The target is an ASCH domain-containing protein from Bacteroidales. Its binding site combines hydrophobic side chains, many on strands, with loops and a short helical stretch rich in acidic residues.

Target sequence: MKELKLEIKQKPFDDILSGKKDFERREITPKNVVDYVSFVVDGKEYEKEEDIPEGDSEVMVKAKSYDRLKLVTGEYKGKRPYLIIEVKDARVEFLYDENGDFIIGKKGGKEYALAYIIFELGNIVETFKGEK

Starting design, a 94-residue helical minibinder: GREEVERRVAKSVEYLLTGYFRVRKFLIRFFERLLRKFKGKTLEEQLEEWKERLKRTFGFPEEIARKFVEEFRDPFTAEELREFVEKLLEKVKQ

The predicted pose of the binder on its target:
Amino acid sequence: MKELKLEIKQKPFDDILSGKKDFERREITPKNVVDYVSFVVDGKEYEKEEDIPEGDSEVMVKAKSYDRLKLVTGEYKGKRPYLIIEVKDARVEFLYDENGDFIIGKKGGKEYALAYIIFELGNIVETFKGEK
Amino acid sequence: GREEVERRVAKSVEYLLTGYFRVRKFLIRFFERLLRKFKGKTLEEQLEEWKERLKRTFGFPEEIARKFVEEFRDPFTAEELREFVEKLLEKVKQ
């Protein structure tokens, strides 16, 4: 059972809680890519590039497998509200212009291809209203 | 022209290497595999192979992968495309 903890603003939290929203979209950046992206070789997932077995097998880049998201919101005071929700699927999507070229982001002086992870959400398995 | 296509593609490789992915090892493997598949192939066969590798490795939609490889069709011969991929491979190895 793999669970990813993410902070979320109140509005989208409420939308997920009520069922109005069934996905969660996050920008992938150089700092957070280790949390979202894995390497798949012969159907087996590897978290780090150095863990990929030597050989001639094709390597795929895919969204890292998580079973659940823990979405935390509210003030940084006391015990914060959260929900835990199943992940049905996840994918990495690069952004492209009309010519098929990467749309470029810039952070910390580095330019990189903009990409997002999209989590498709399933059933809520736990909620907590918080304690001030 | 060919030079502009080469420049844009090389820059795209740089954006992948710089940004997210510690992708050096699998980009080396990707280009080495592509070069092996290019042996004895026409330009059309090389473009199809490149398209399929993009879809499989990076999950690119068919339309995006096709538009990418179509830029090589007019300005390149099969030999020139192979030479360009060799240059990309050497760049990734640096």

Nothing here rests on binding measurements; every structure and outcome is a prediction. Each variant is made from the best design so far and compared with it, and substitutions are carried forward only where stated.

Variant 1 changes R to Y at position 24 and E to T at position 71. The backbone of binder loop residue R24 hydrogen-bonds to target E49, while E71, in helix 4, lies near the like-charged target D101. The pair is predicted to be very harmful. The model finds no reliable bound arrangement, and neither substitution can be blamed alone.

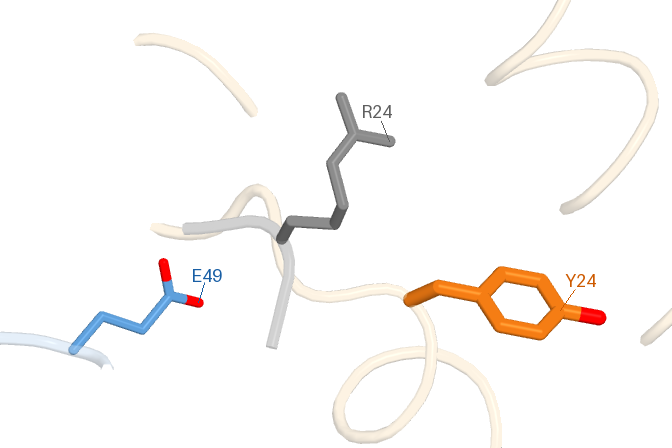
R to Y at position 24, overlaid on the earlier pose, with the old side chain gray, the new one orange and target E49 blue. Here and below, any dashes link polar atoms that lie close in one sampled model; a bond that most other predictions lack is treated as absent in the text.

Variant 2 changes L to Y at position 16 and F to I at position 21. L16, in helix 1, touches target F94 and F102; loop residue F21 touches target V33, V37 and F94. Predicted binding is about the same. Y16 keeps the leucine's partners, while I21 only grazes target V33, suggesting that the ring at 21 is dispensable.

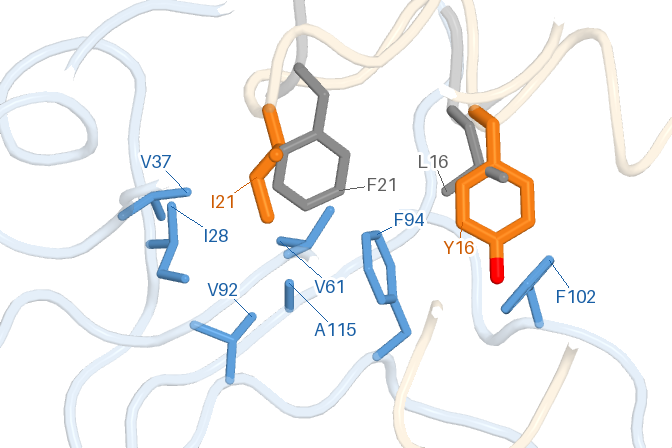
L to Y at position 16 and F to I at position 21, with target residues including V37, F94 and F102.

Variant 3 changes R to L at position 56, in helix 3, where the arginine forms a salt bridge with target E58. This is predicted to be harmless. Leucine makes little contact, but binder R33 now pairs with E58 and may compensate.

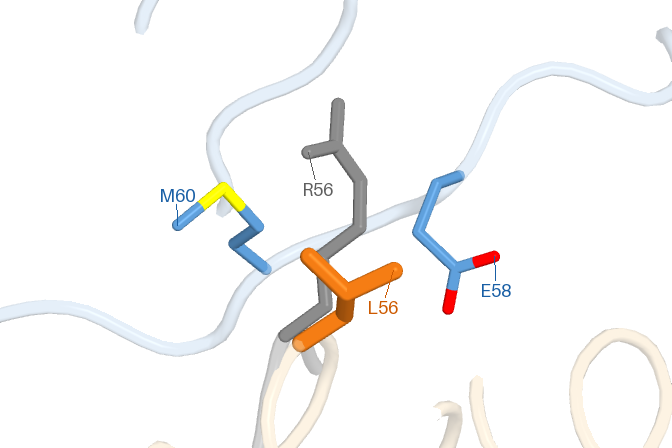
R to L at position 56, with target E58 and M60.

Variant 4 changes R to K at position 29, in helix 2. The arginine rests on target V59 and hydrogen-bonds to the target backbone at P53, G55 and S57. Predicted binding hardly changes. Lysine keeps the G55 bond and lies against target I52 and V59, so another long, positive side chain appears sufficient.

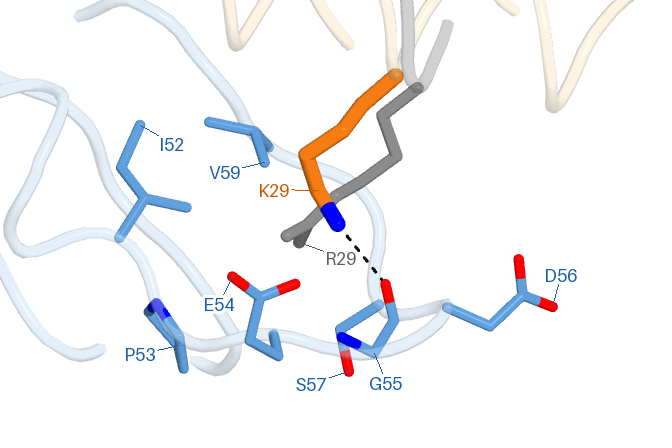
R to K at position 29, with target I52 through S57 and V59.

Variant 5 combines R to K at position 29 with R to E at position 22, a loop residue touching target E49. The pair is predicted to be harmless. K29 again bonds to target G55, and E22 still touches E49 despite their like charges, which the contacts leave unexplained.

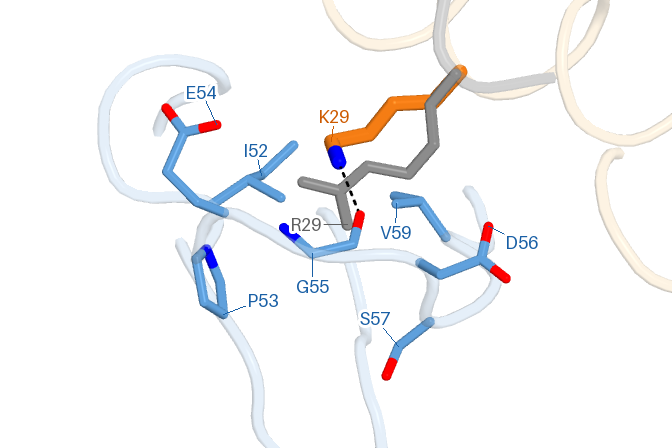
R to K at position 29, with target residues including G55 and V59.

Variant 6 changes Y to Q at position 20, in helix 1. The tyrosine nestles among target I28, T29, V33, Y112 and A115 and hydrogen-bonds to the backbone of A113. The variant is far less likely to bind, by the model. No dependable complex emerges, probably because glutamine cannot replace the ring's broad packing surface.

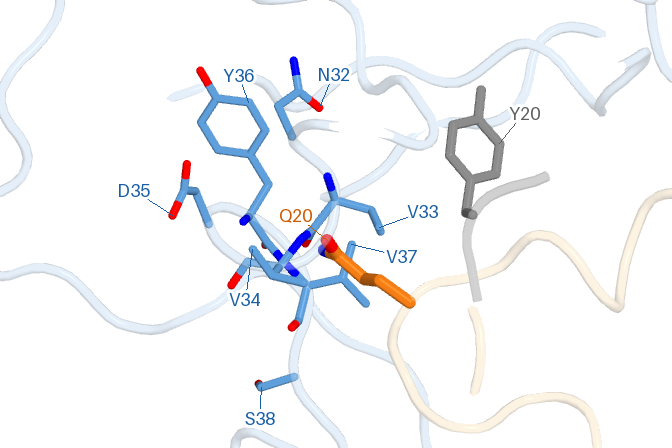
Y to Q at position 20, overlaid on the earlier pose, with target N32 through S38.

Variant 7 changes S to Q at position 12 and E to R at position 71. S12, in helix 1, touches target F102, and E71 sits near target D101. The variant is predicted to bind far better, and both substitutions are carried forward. Q12 contacts D101 and F102 and bonds to the F102 backbone. R71 forms a salt bridge with D101 and bonds to the backbone of target N99. Longer reach and the replacement of repulsion by attraction may both contribute.

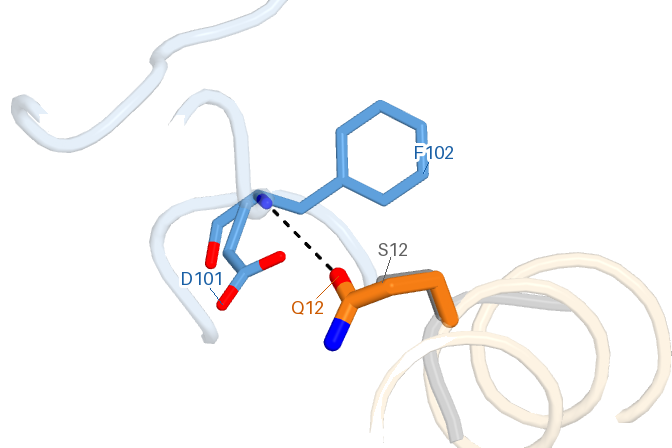
S to Q at position 12, with target D101 and F102.

Variant 8 changes Y to M at position 20 and F to P at position 60. Y20 occupies the site around target V33 and A113, and loop residue F60 touches target Y96 and F102. Together they are predicted to impair binding severely. The binder cannot be placed reliably; lost aromatic packing or proline's backbone restriction could be responsible.

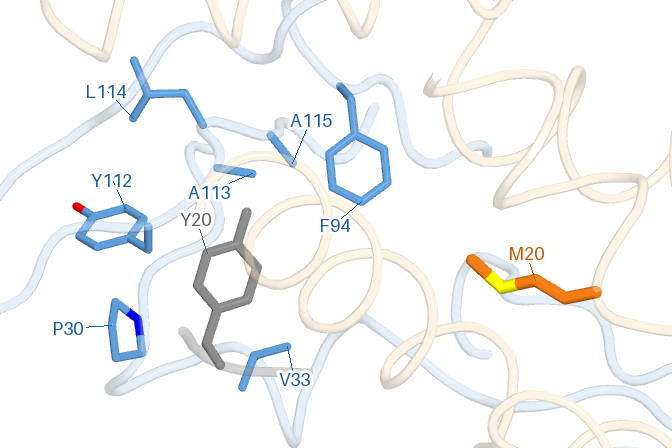
Y to M at position 20, overlaid on the earlier pose, with target residues including V33, F94 and A113.

Variant 9 changes I to V at position 64, in helix 4, where isoleucine touches target Y96 and G100. This is predicted to be harmless. Valine still reaches Y96, which seems to be enough.

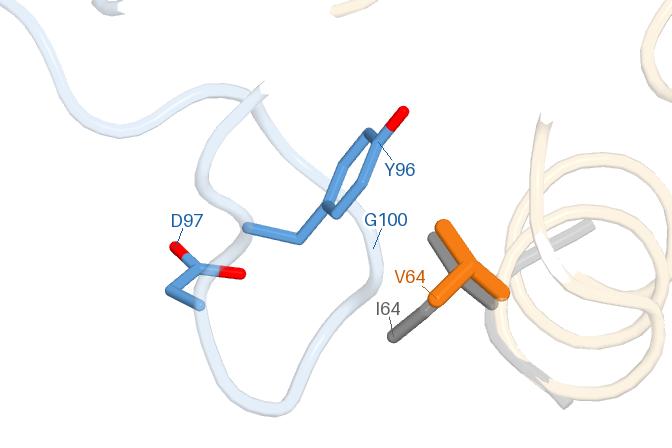
I to V at position 64, with target Y96, D97 and G100.

Variant 10 changes R to V at position 71, whose arginine bonds to target N99 and D101. It is predicted to bind worse. Valine makes no lasting target contact, and this single substitution suggests that arginine contributes attraction beyond merely removing an acid.

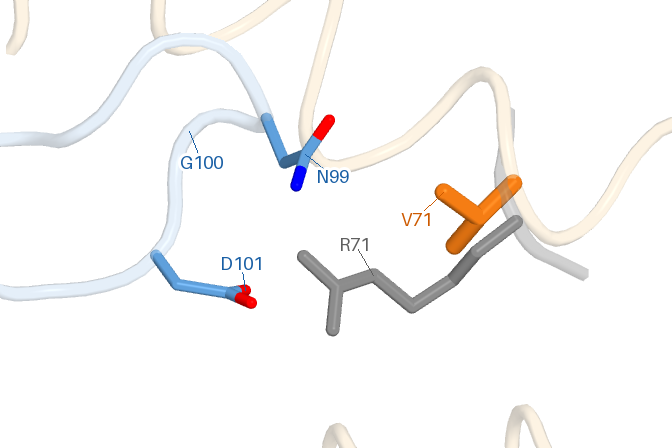
R to V at position 71, with target N99, G100 and D101.

Variant 11 changes Y to L at position 20 and R to Y at position 56. Y20 packs widely and bonds to the target backbone at A113 and A115; R56 touches target M60 and pairs with E58. The combination is predicted to be harmful. L20 contacts target V37 and F94 instead, without hydrogen bonds, and Y56 keeps the packing but loses the salt bridge. Since that bridge was dispensable in variant 3, position 20 is the likelier cause.

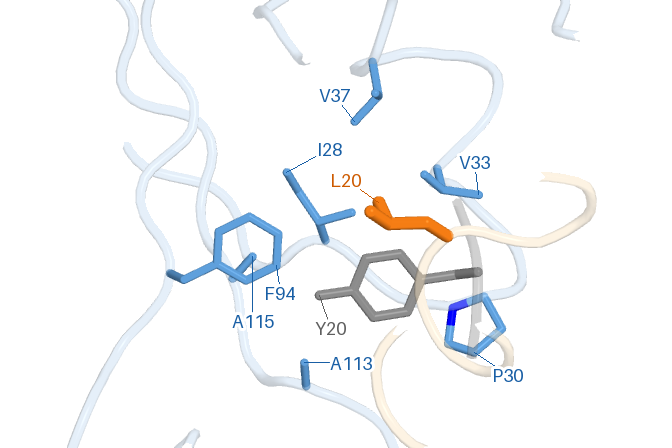
Y to L at position 20, with target residues including V33, V37, F94 and A113.

Variant 12 changes R to K at position 24, whose backbone bonds to target E49, and I to W at position 64, which touches target Y96 and G100. It is predicted to bind far worse. The binder shifts, and neither new residue holds a stable contact. Tryptophan may be too bulky where valine fits, although the lysine could also matter.

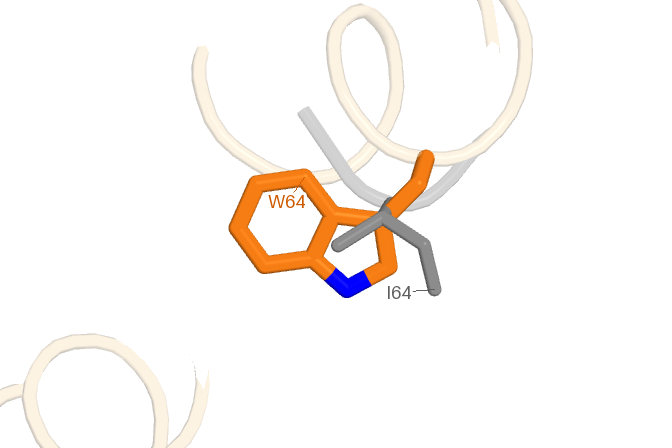
I to W at position 64, with the old binder overlaid on the new pose.

Variant 13 changes K to Y at position 25, in helix 2. The lysine packs against and hydrogen-bonds with target E49 and I52, and forms a salt bridge with E54. The substitution is predicted to be very harmful. No convincing bound structure remains, suggesting that this acidic patch needs a flexible, positive partner.

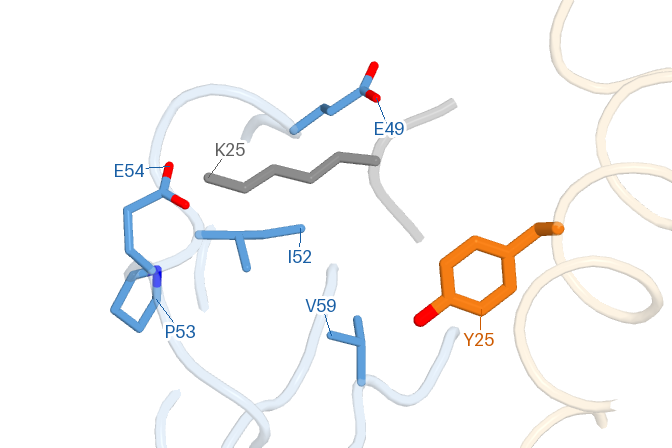
K to Y at position 25, overlaid on the earlier pose, with target residues including E49, I52 and E54.

Variant 14 changes R to V at position 24 and R to I at position 29. R24 bonds through its backbone to target E49, and R29 bonds to the target backbone at P53 and G55. The variant is much less likely to bind, by the model, and its placement is uncertain. Isoleucine cannot donate side-chain hydrogen bonds, and valine may distort the binder loop, but their effects cannot be separated.

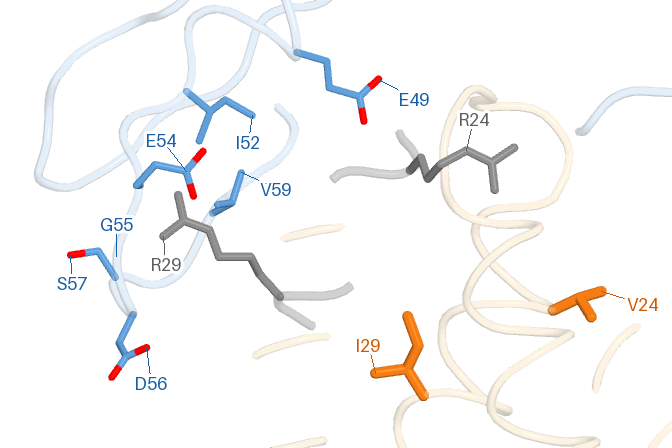
R to V at position 24 and R to I at position 29, overlaid on the earlier pose, with target residues including E49, G55 and V59.

Variant 15 changes R to Y at position 29 and R to N at position 71, whose arginines engage the target loops around G55 and D101, respectively. The pair is predicted to impair binding. Y29 only brushes target I52 and E54, and N71 scarcely reaches target N99. Lost polar bonds at either site could explain the decline.

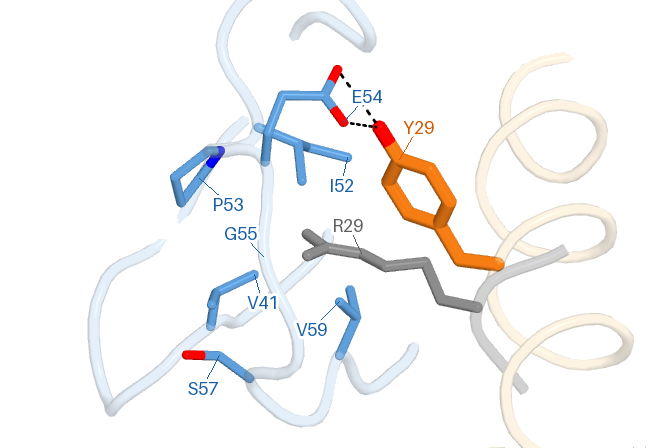
R to Y at position 29, with target residues including I52, E54 and G55.

Variant 16 changes F to P at position 21, whose ring touches target V33, V37 and F94. This is predicted to be harmless. Proline only skims target E49, while binder R22 gains a bond to the backbone of target E47. As with isoleucine, the ring appears unnecessary.

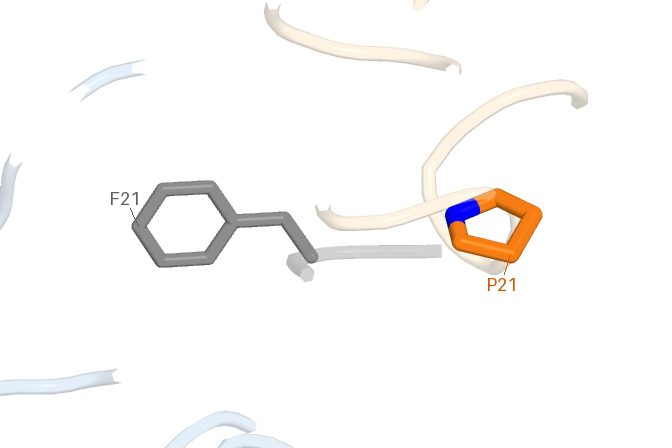
F to P at position 21, with the old binder overlaid on the new pose.

Variant 17 changes F to V at position 26, in helix 2, where the ring lies against target V59 and V61. This is predicted to improve binding and is carried forward. V26 contacts target F39 and V59, and its backbone bonds to target E49. The smaller side chain may let the helix settle more snugly.

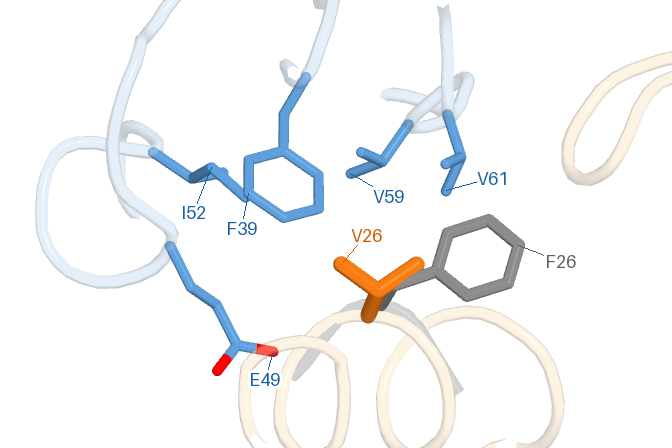
F to V at position 26, with target F39, E49, I52, V59 and V61.

Variant 18 changes V to R at position 23 and R to H at position 36. Loop residue V23 touches target F39, and R36, in helix 2, forms a salt bridge with target D56. The pair is predicted to be helpful, and both are kept. R23 forms a salt bridge with target E50 and bonds through its backbone to E49, whereas H36 has no persistent contact. The contacts point to R23, though no variant isolates it.

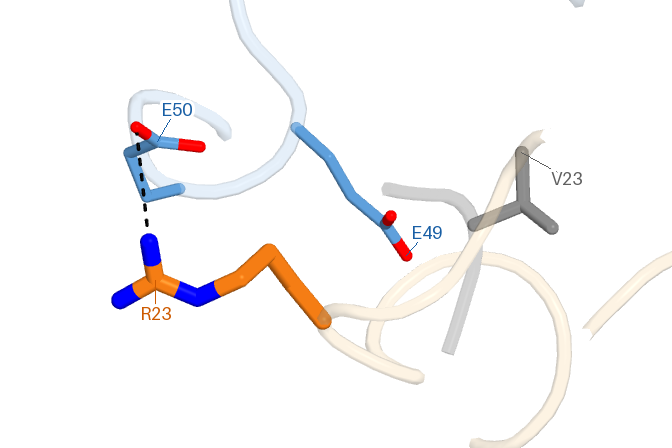
V to R at position 23, with target E49 and E50 and the old binder overlaid on the new pose.

Variant 18 is the best design overall and is predicted to bind far better than the start. It carries the substituted residues Q12, R23, V26, H36 and R71.

Final sequence: GREEVERRVAKQVEYLLTGYFRRRKVLIRFFERLLHKFKGKTLEEQLEEWKERLKRTFGFPEEIARKFVERFRDPFTAEELREFVEKLLEKVKQ

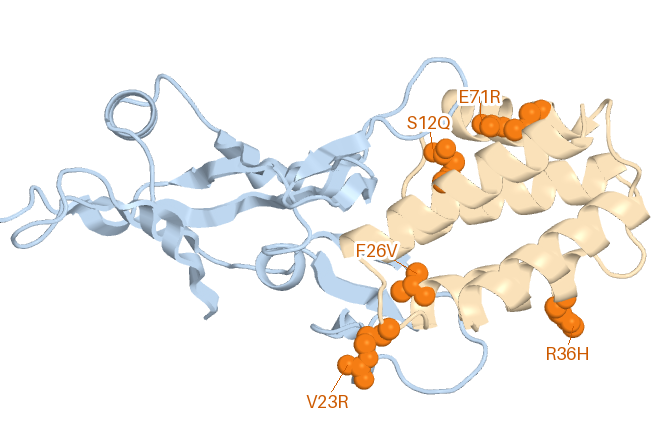
The final complex, with the target pale blue, the binder pale orange and side chains that differ from the start as orange spheres.

The predictions favor a binder with an aromatic anchor and positive side chains facing the target's acidic patches. Tyrosine at binder position 20 supplies the anchor, combining packing with hydrogen bonds to the target backbone. Binder residues 22 to 26 hold target E49 through their backbone, with lysine favored at 25, a small hydrophobic valine at 26 and probably arginine at 23. Position 29 suits arginine or lysine. Near target D101, arginine is favored at 71, with glutamine at 12 a plausible partner.

Positions 16, 21, 22 and 56 tolerate some change, and 64 accepts isoleucine or valine. The predictions argue against replacing Y20 or K25 and against removing the positive charge at 71. With less certainty, because the evidence comes from paired substitutions, they also argue against replacing R24, placing an uncharged residue at 29, or introducing proline at 60 or a bulky ring at 64.